# Exploring a minibinder for an archaeal RNA methyltransferase

The target is an archaeal putative ribosomal RNA large subunit methyltransferase H.

Target sequence: MIRVVCVGRLKSEFALLQEEYLKRIRGLGKIEVIEVKQDKDILNHIKRGSTYVCDERGKELTSQEFSNLLKEDVNFVIGGPEGFSMDIPGERISFSKMTFSHQLFRIMLLEQIYRGLCILHNHPYPK

Starting binder: GKKSSKKKLKKLVKKFKDMLKAAKNDKNYPKRAKSVKELEKQAKNVKNKKDLKKFFFSVLDAGLFKFFAFFFAASGGDFDDFLASFFSFLRSDD

Here is the predicted structure of the unmutated complex.
């Protein structure tokens, strides 16, 4: 089971991207995207499994390393535009040293999850 | 109308073509040369919003989206604004 807990709502302009990747992911595994209004609400939605916090300063993972995170129940946390007001437990991970909006970071995370599941299932990644 | 939509489609495709050209000359991305060549061929065949949407996901799947974001930011552009306009265009009716 994969959970993505996000502070804030996805802008409707990005909905096509999220919907496409969720459709692809759900062909290979179970995923839930949870939107909370405040970062203090994140802990209410973190379930069993390892927790990873998406942070531009976090450890940058290869696709293979990222795929290993998906082998068991996992929680991914994405903060809001102002970051976190409290300490959220979990290892910090990154997909780039560049700062992206939380909107784009969510889409990039979903792309990485799909790619990671393709790796685990020996499924060709779409070209 | 459709003439305005067609013009905006061509402008967006040109923006992606310029990015792909820059990616060919970036020594930090040599392993992506084959993907860039394939994407350049696909870009020539984008005729409508359906093609453009498919092309955009091909760019993501090739891992070039991060490169494009970096390239755009380095030129002083607002990448979030570009993408918001792009997705608004994809969602609009012709």
């Amino acid at each position: 089971m994969i959970r993505v807990v996000c502070v804030g709502r996805l802008k409707s302009e990005f909905a096509l991207l999220q919907e496409e990747y969720l459709k692809r992911i759900r062909g290979l595994g179970k995923i839930e995207v949870i939107e909370v209004k405040q970062d203090k609400d994140i802990l209410n939605h973190i379930k069993r499994g390892s927790t990873y916090v998406c942070d531009e300063r976090g450890k940058e993972l290869t696709s293979q390393e990222f795929s290993n995170l998906l082998k068991e129940d996992v929680n991914f946390v994405i903060g809001g535009p102002e970051g976190f007001s409290m300490d959220i437990p979990g290892e910090r991970i990154s997909f780039s040293k560049m700062t992206f909006s939380h909107q784009l970071f969510r889409i990039m995370l979903l792309e990485q999850i799909y790619r990671g599941l393709c790796i685990l299932h020996n499924h060709p990644y779409p070209k | 109308g459709k003439k305005s939509s067609k013009k905006k489609l061509k402008k967006l495709v040109k923006k992606f073509k310029d990015m792909l050209k820059a990616a060919k000359n970036d020594k930090n991305y040599p392993k992506r040369a084959k993907s860039v060549k394939e994407l350049e061929k696909q870009a020539k065949n984008v005729k409508n919003k359906k093609d453009l949407k498919k092309f955009f996901f091909s760019v993501l799947d090739a891992g070039l989206f991060k490169f494009f974001a970096f390239f755009f930011a380095a030129s002083g552009g607002d990448f979030d604004d570009f993408l918001a306009s792009f997705f608004s265009f994809l969602r609009s009716d012709d």

All structures and binding effects here come from computation rather than experiment.

## L to Y at position 60, F to K at position 87

Binder L60 rests against target Y21, and binder F87 against target E13 and L17. What happens with more polar side chains?

The mutant scores below its parent, the starting binder. Its placement is uncertain, so contacts cannot explain why.

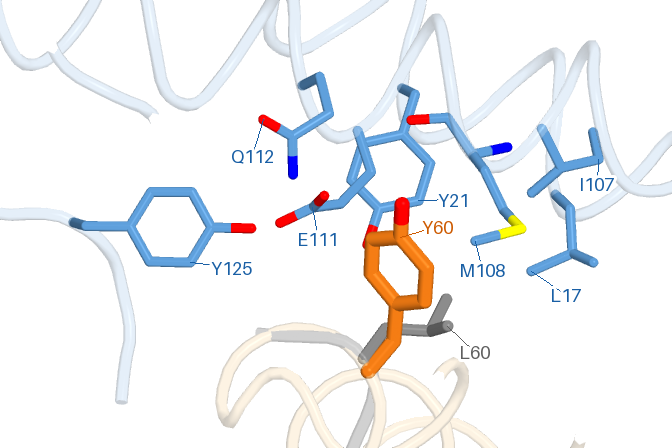
L to Y at position 60, overlaid on the parent's pose near target L17, Y21 and E111, with the old side chain gray, the new orange and target residues blue. Throughout, dashed lines are the polar contacts of just the one model drawn; the discussion ignores those that don't recur across predictions.

## F to L at position 65, D to R at position 80

Binder F65 touches target L104, while binder D80 hydrogen-bonds to target S101. How do a smaller hydrophobe and a reversed charge fare?

The pair is expected to hurt. No reliable pose emerges, though arginine plausibly cannot replace aspartate as a hydrogen-bond acceptor.

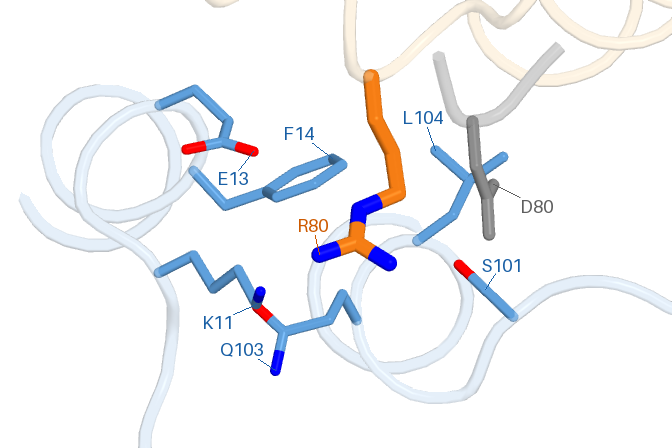
D to R at position 80, near target F14, S101 and L104.

## S to A at position 58, F to H at position 87

Binder S58 has no steady contact, and F87 meets target E13 and L17. What follows from removing a hydroxyl and changing the ring?

A loss is predicted, without a trustworthy pose. Histidine may suit the target's leucine less well.

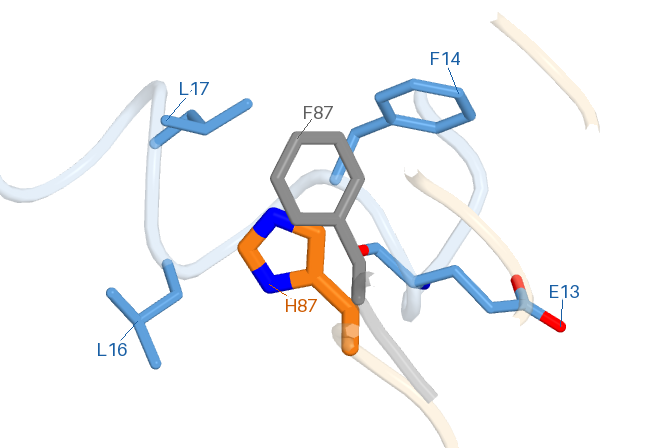
F to H at position 87, near target E13, L16 and L17.

## L to H at position 60, S to D at position 88

Binder L60 contacts target Y21, and binder S88 grazes target E13. How does greater polarity affect them?

Binding is predicted to weaken. The pose is unresolved, so repulsion between the aspartate and target E13 is only a guess.

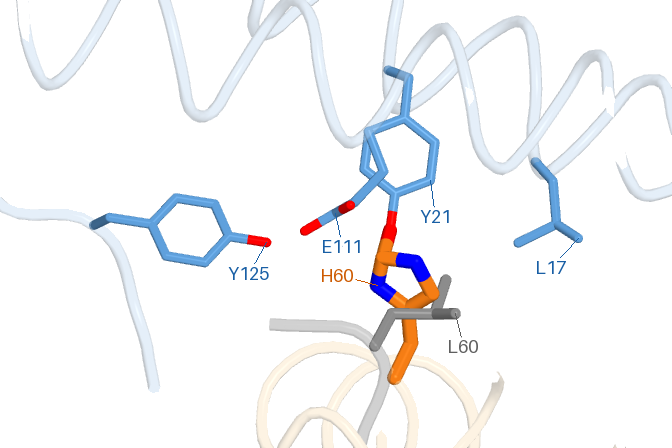
L to H at position 60, near target L17 and Y21.

## K to V at position 66, D to L at position 80

Binder K66 touches target F95 and M108 and hydrogen-bonds to F95's backbone; binder D80 bonds to target S101. What if both become hydrophobic?

This mutant scores below the parent and cannot be placed reliably. Neither new side chain can hydrogen-bond, which may matter.

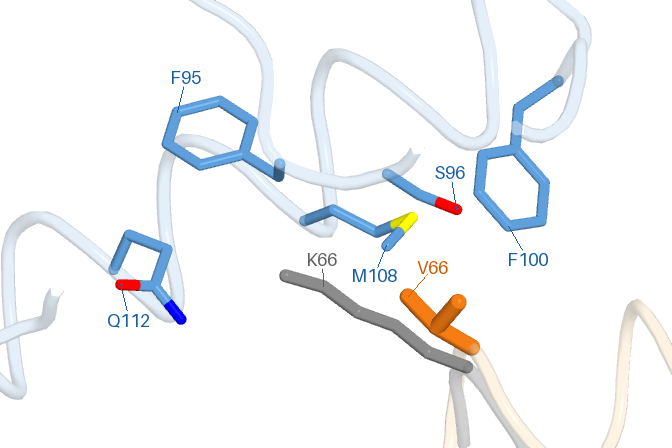
K to V at position 66, overlaid on the parent's pose near target F95 and M108.

## F to D at position 56, A to G at position 73

Binder F56 leans on target L17, and binder A73 brushes target M98. What do smaller residues do?

They are expected to hurt. The pose is uncertain, but aspartate is a poor partner for leucine, and glycine may loosen the binder's helix.

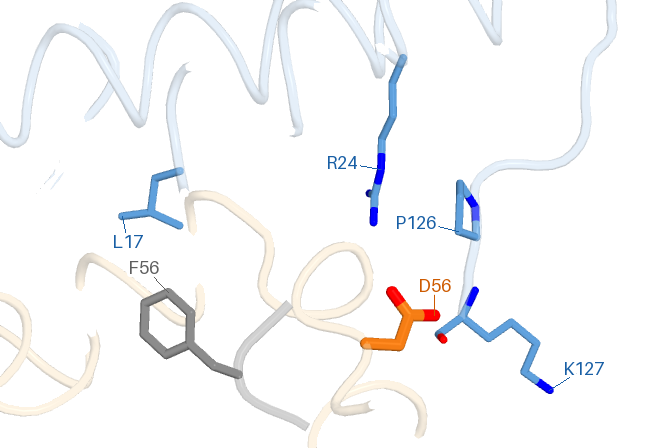
F to D at position 56, overlaid on the parent's pose near target L17 and R24.

## L to A at position 60, F to L at position 87

Binder L60 meets target Y21, and F87 meets target E13 and L17. What if both shrink but stay nonpolar?

The mutant scores about level with the parent, which stays. With no dependable pose, the contacts offer no explanation.

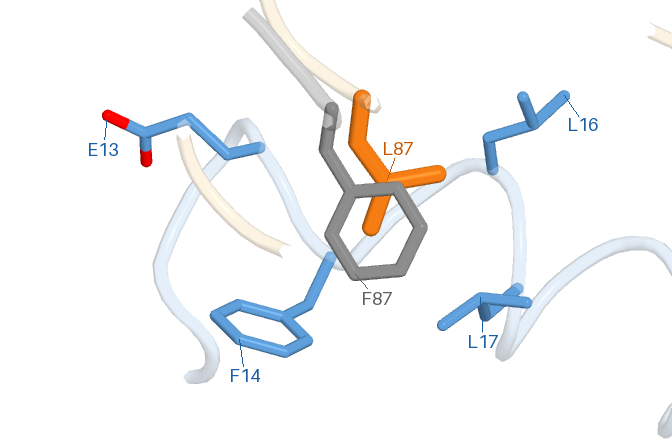
F to L at position 87, near target E13, L16 and L17.

## F to Y at position 57, L to D at position 60

Binder F57 lies against target L17, E20 and Y21, and binder L60 shares Y21. How are an added hydroxyl and a negative charge received?

The prediction is a loss, with no clear pose. Burying an aspartate against the target's ring could be costly.

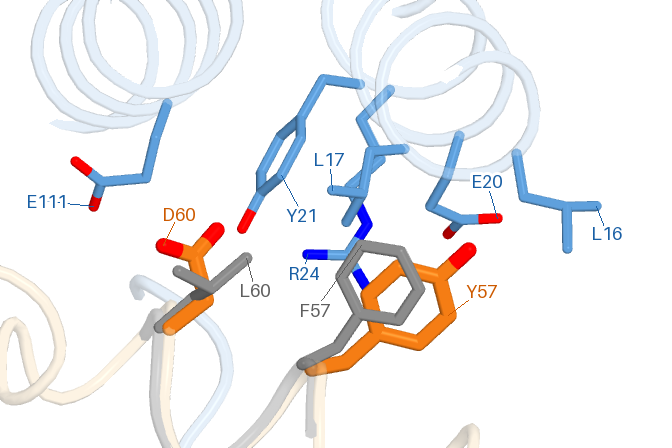
F to Y at position 57 and L to D at position 60, overlaid on the parent's pose near target L17, E20 and Y21.

## L to M at position 60, F to E at position 79

Binder L60 touches target Y21, and binder F79 touches target L104. What do methionine and glutamate bring?

Predicted binding is essentially unchanged, and the parent stays. Binder M60 reaches both target L17 and Y21, while binder E79 makes no steady contact. These effects may cancel.

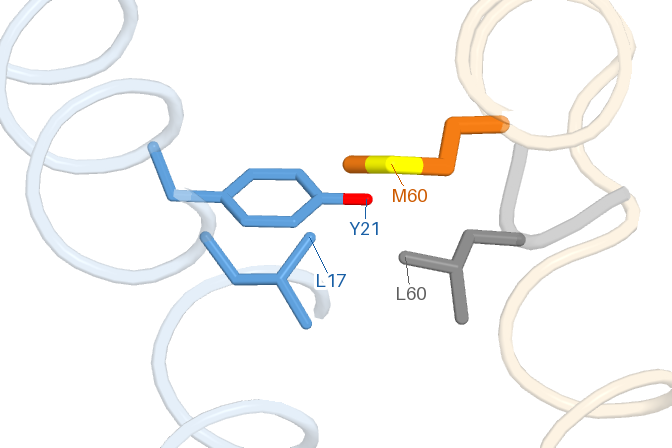
L to M at position 60, near target L17 and Y21.

## E to S at position 38, K to Q at position 66

Binder E38 has no steady contact; K66 touches target M108 and F95, bonding to the latter's backbone. What comes of removing both charges?

A large gain is predicted, and this mutant becomes the parent. The pose shifts: binder Q66 keeps target M108 and makes a backbone hydrogen bond to target E111. Binder G63 gains a backbone bond to target R115, and binder F65 adds target L17 and I107, although some other contacts vanish.

Neutral glutamine may let its helix settle closer. Binder S38 still makes no steady contact, but its contribution cannot be separated.

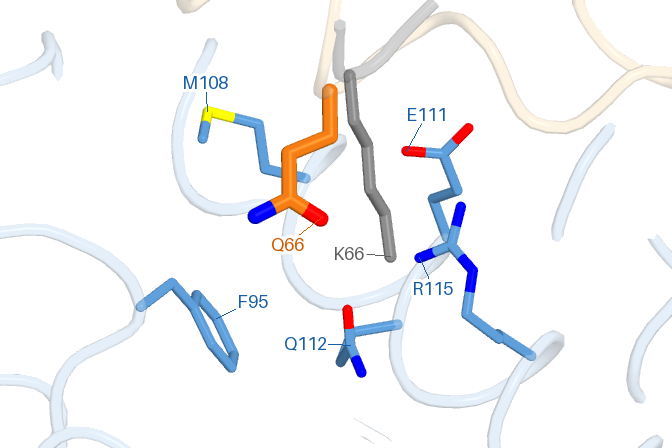
K to Q at position 66, with the old binder overlaid on the new pose near target M108, E111 and R115.

## F to L at position 65, Q to V at position 66

Binder F65 now nestles among target L17, L104, I107 and M108, and Q66 touches M108. Both make backbone bonds to target E111. How do aliphatic replacements compare?

They score below the parent. The backbone bonds survive and binder V66 retains target M108, but binder L65 trades its hydrophobic partners for target Y21. Leucine probably fills that pocket poorly.

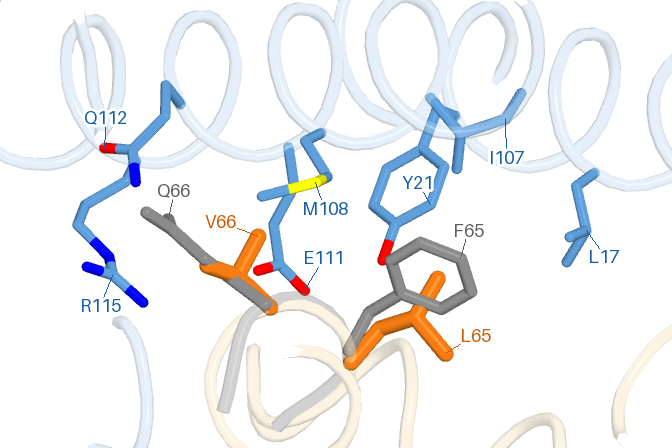
F to L at position 65 and Q to V at position 66, near target L17, Y21, M108 and E111.

## Q to L at position 66, R to L at position 91

Binder Q66 engages target M108 and E111, while binder R91 skims target S12 and L16. What does leucine do at both sites?

Binding is predicted to weaken sharply. Binder L91 only grazes target L16. Binder L66 touches target M108, E111 and Q112, but backbone bonds disappear from binder positions 65 and 66 to E111, and from binder L60 to target Y125. Leucine at 66 may disturb the helix's seating.

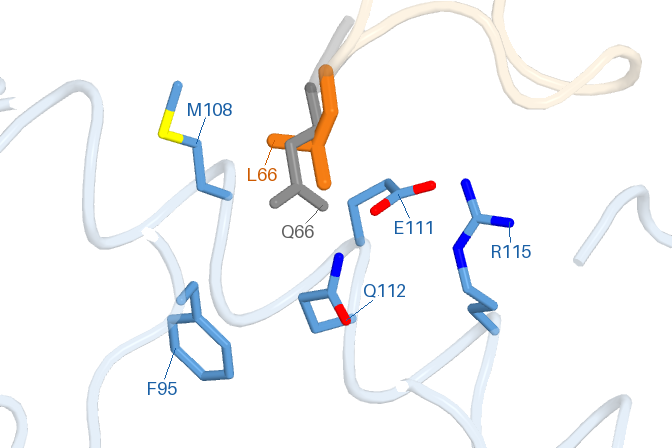
Q to L at position 66, near target M108, E111 and Q112.

## F to E at position 70, F to M at position 79

Binder F70 contacts target S96, F100 and M108, and F79 contacts target L104. What happens without these rings?

The change is expected to help, giving a new parent. Binder E70 hydrogen-bonds to target S96 and lies along M98 and F100, while binder M79 keeps target L104. Binder Q66 gains a bond to target F95's backbone, and binder A69 and A73 pick up contacts. Glutamate may suit this mixed surface by offering a polar tip on a nonpolar stem, though either replacement could be responsible.

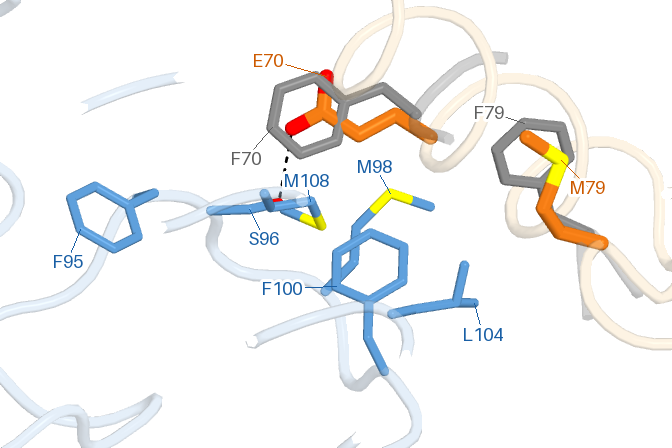
F to E at position 70 and F to M at position 79, near target S96, M98, F100 and L104.

## R to K at position 32, F to L at position 65

Binder R32 brushes target K127, and F65 sits among target L17, L104, I107 and M108. How do these conservative replacements fare?

Together they bring a predicted loss. Binder L65 keeps only I107 of those partners and adds target Y21, again suggesting a poorer fit. Binder K32 touches target K127 but nears target R115, whose like charge may repel it.

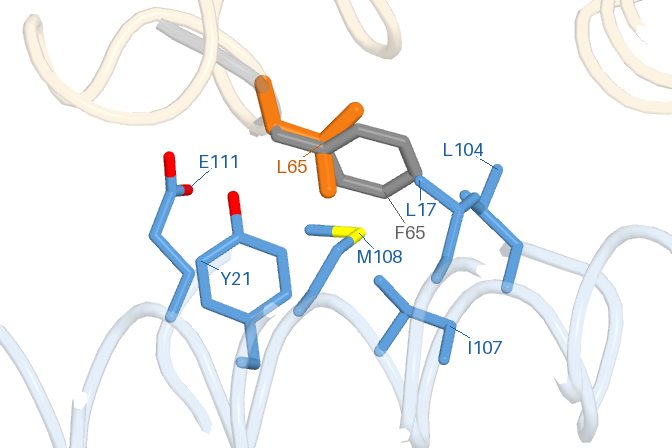
F to L at position 65, near target L17, Y21, L104 and I107.

## Q to H at position 66, A to V at position 74

Binder Q66 touches target M108 and bonds to target E111 and F95's backbone; binder A74 grazes target M98. What does added bulk do?

It is expected to hurt. Binder V74 contacts target M98, and binder H66 touches target F95 but loses the hydrogen bond there. Binder A69 and E70 both leave target F100. Histidine's rigid ring may be unable to mimic glutamine's reach.

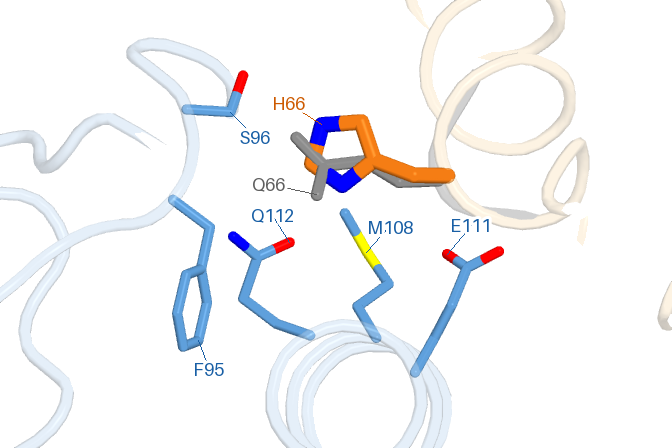
Q to H at position 66, near target F95, M108 and E111.

## A to E at position 73, L to I at position 83

Binder A73 touches target M98, and binder L83 touches target F14 and L17. What follows from adding a charge and moving a branch?

Binding is predicted to strengthen, and the mutant becomes the parent. Binder E73 contacts target F100, probably through its longer stem, while binder I83 keeps the same partners. The contacts do not reveal which replacement matters more.

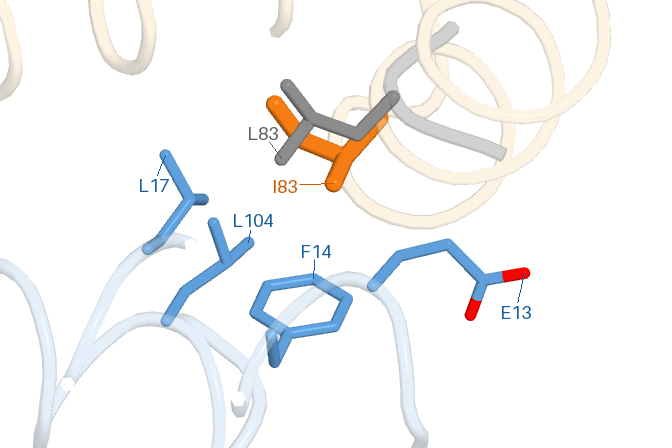
L to I at position 83, near target F14 and L17.

## K to Q at position 34, L to A at position 60

Binder K34 has no steady contact; L60 rests on target Y21 and makes a backbone bond to target Y125. What do glutamine and alanine change?

The mutant scores below the parent. Binder Q34 stays uninvolved, and binder A60 only skims target Y21, E111 and Y125. Alanine may be too short for this pose, although the starting binder tolerated it alongside another replacement.

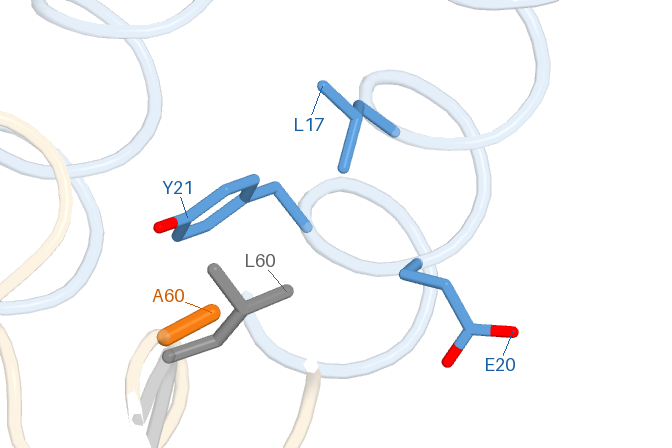
L to A at position 60, near target L17, E20 and Y21.

## What the target wants from a binder

The best design carries S38, Q66, E70, E73, M79 and I83. It scores far above the starting binder, with a confidently modelled interface.

Final binder: GKKSSKKKLKKLVKKFKDMLKAAKNDKNYPKRAKSVKSLEKQAKNVKNKKDLKKFFFSVLDAGLFQFFAEFFEASGGDMDDFIASFFSFLRSDD

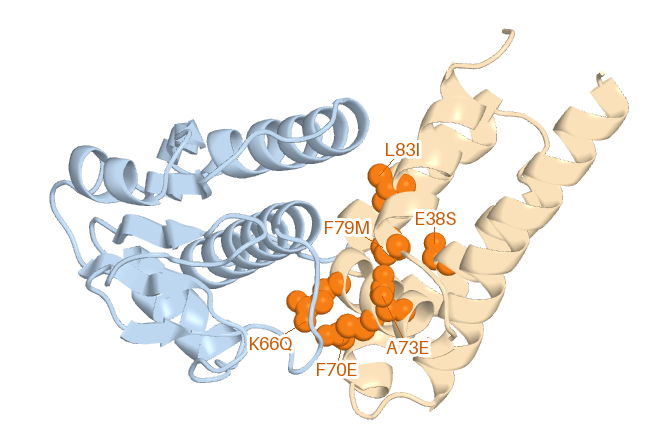
The final complex, with the target pale blue, the binder pale orange and side chains that differ from the start as orange spheres.

Every mutant pairs two replacements, so single-position preferences are inferences. The predictions favor a hydrophobic center, with binder F65 among target L17, L104, I107 and M108. Around it, binder L60 covers target Y21, M79 covers target L104, and binder F56, I83 and F87 converge on target L17.

They also favor well-placed polar groups: binder Q66 bonding to target F95's backbone, E70 to target S96 and D80 to target S101, with binder D61 forming a salt bridge to target R24. Binder E70 and E73 lie against target F100, and the binder's backbone at positions 63 to 66 anchors to target R115 and E111.

The predictions argue against leucine at binder position 65, valine, leucine or histidine at 66, and trimming 60 to alanine in the final pose. With less certainty, they disfavor polar replacements at 56, 60 and 87, and giving up the aspartate at 80.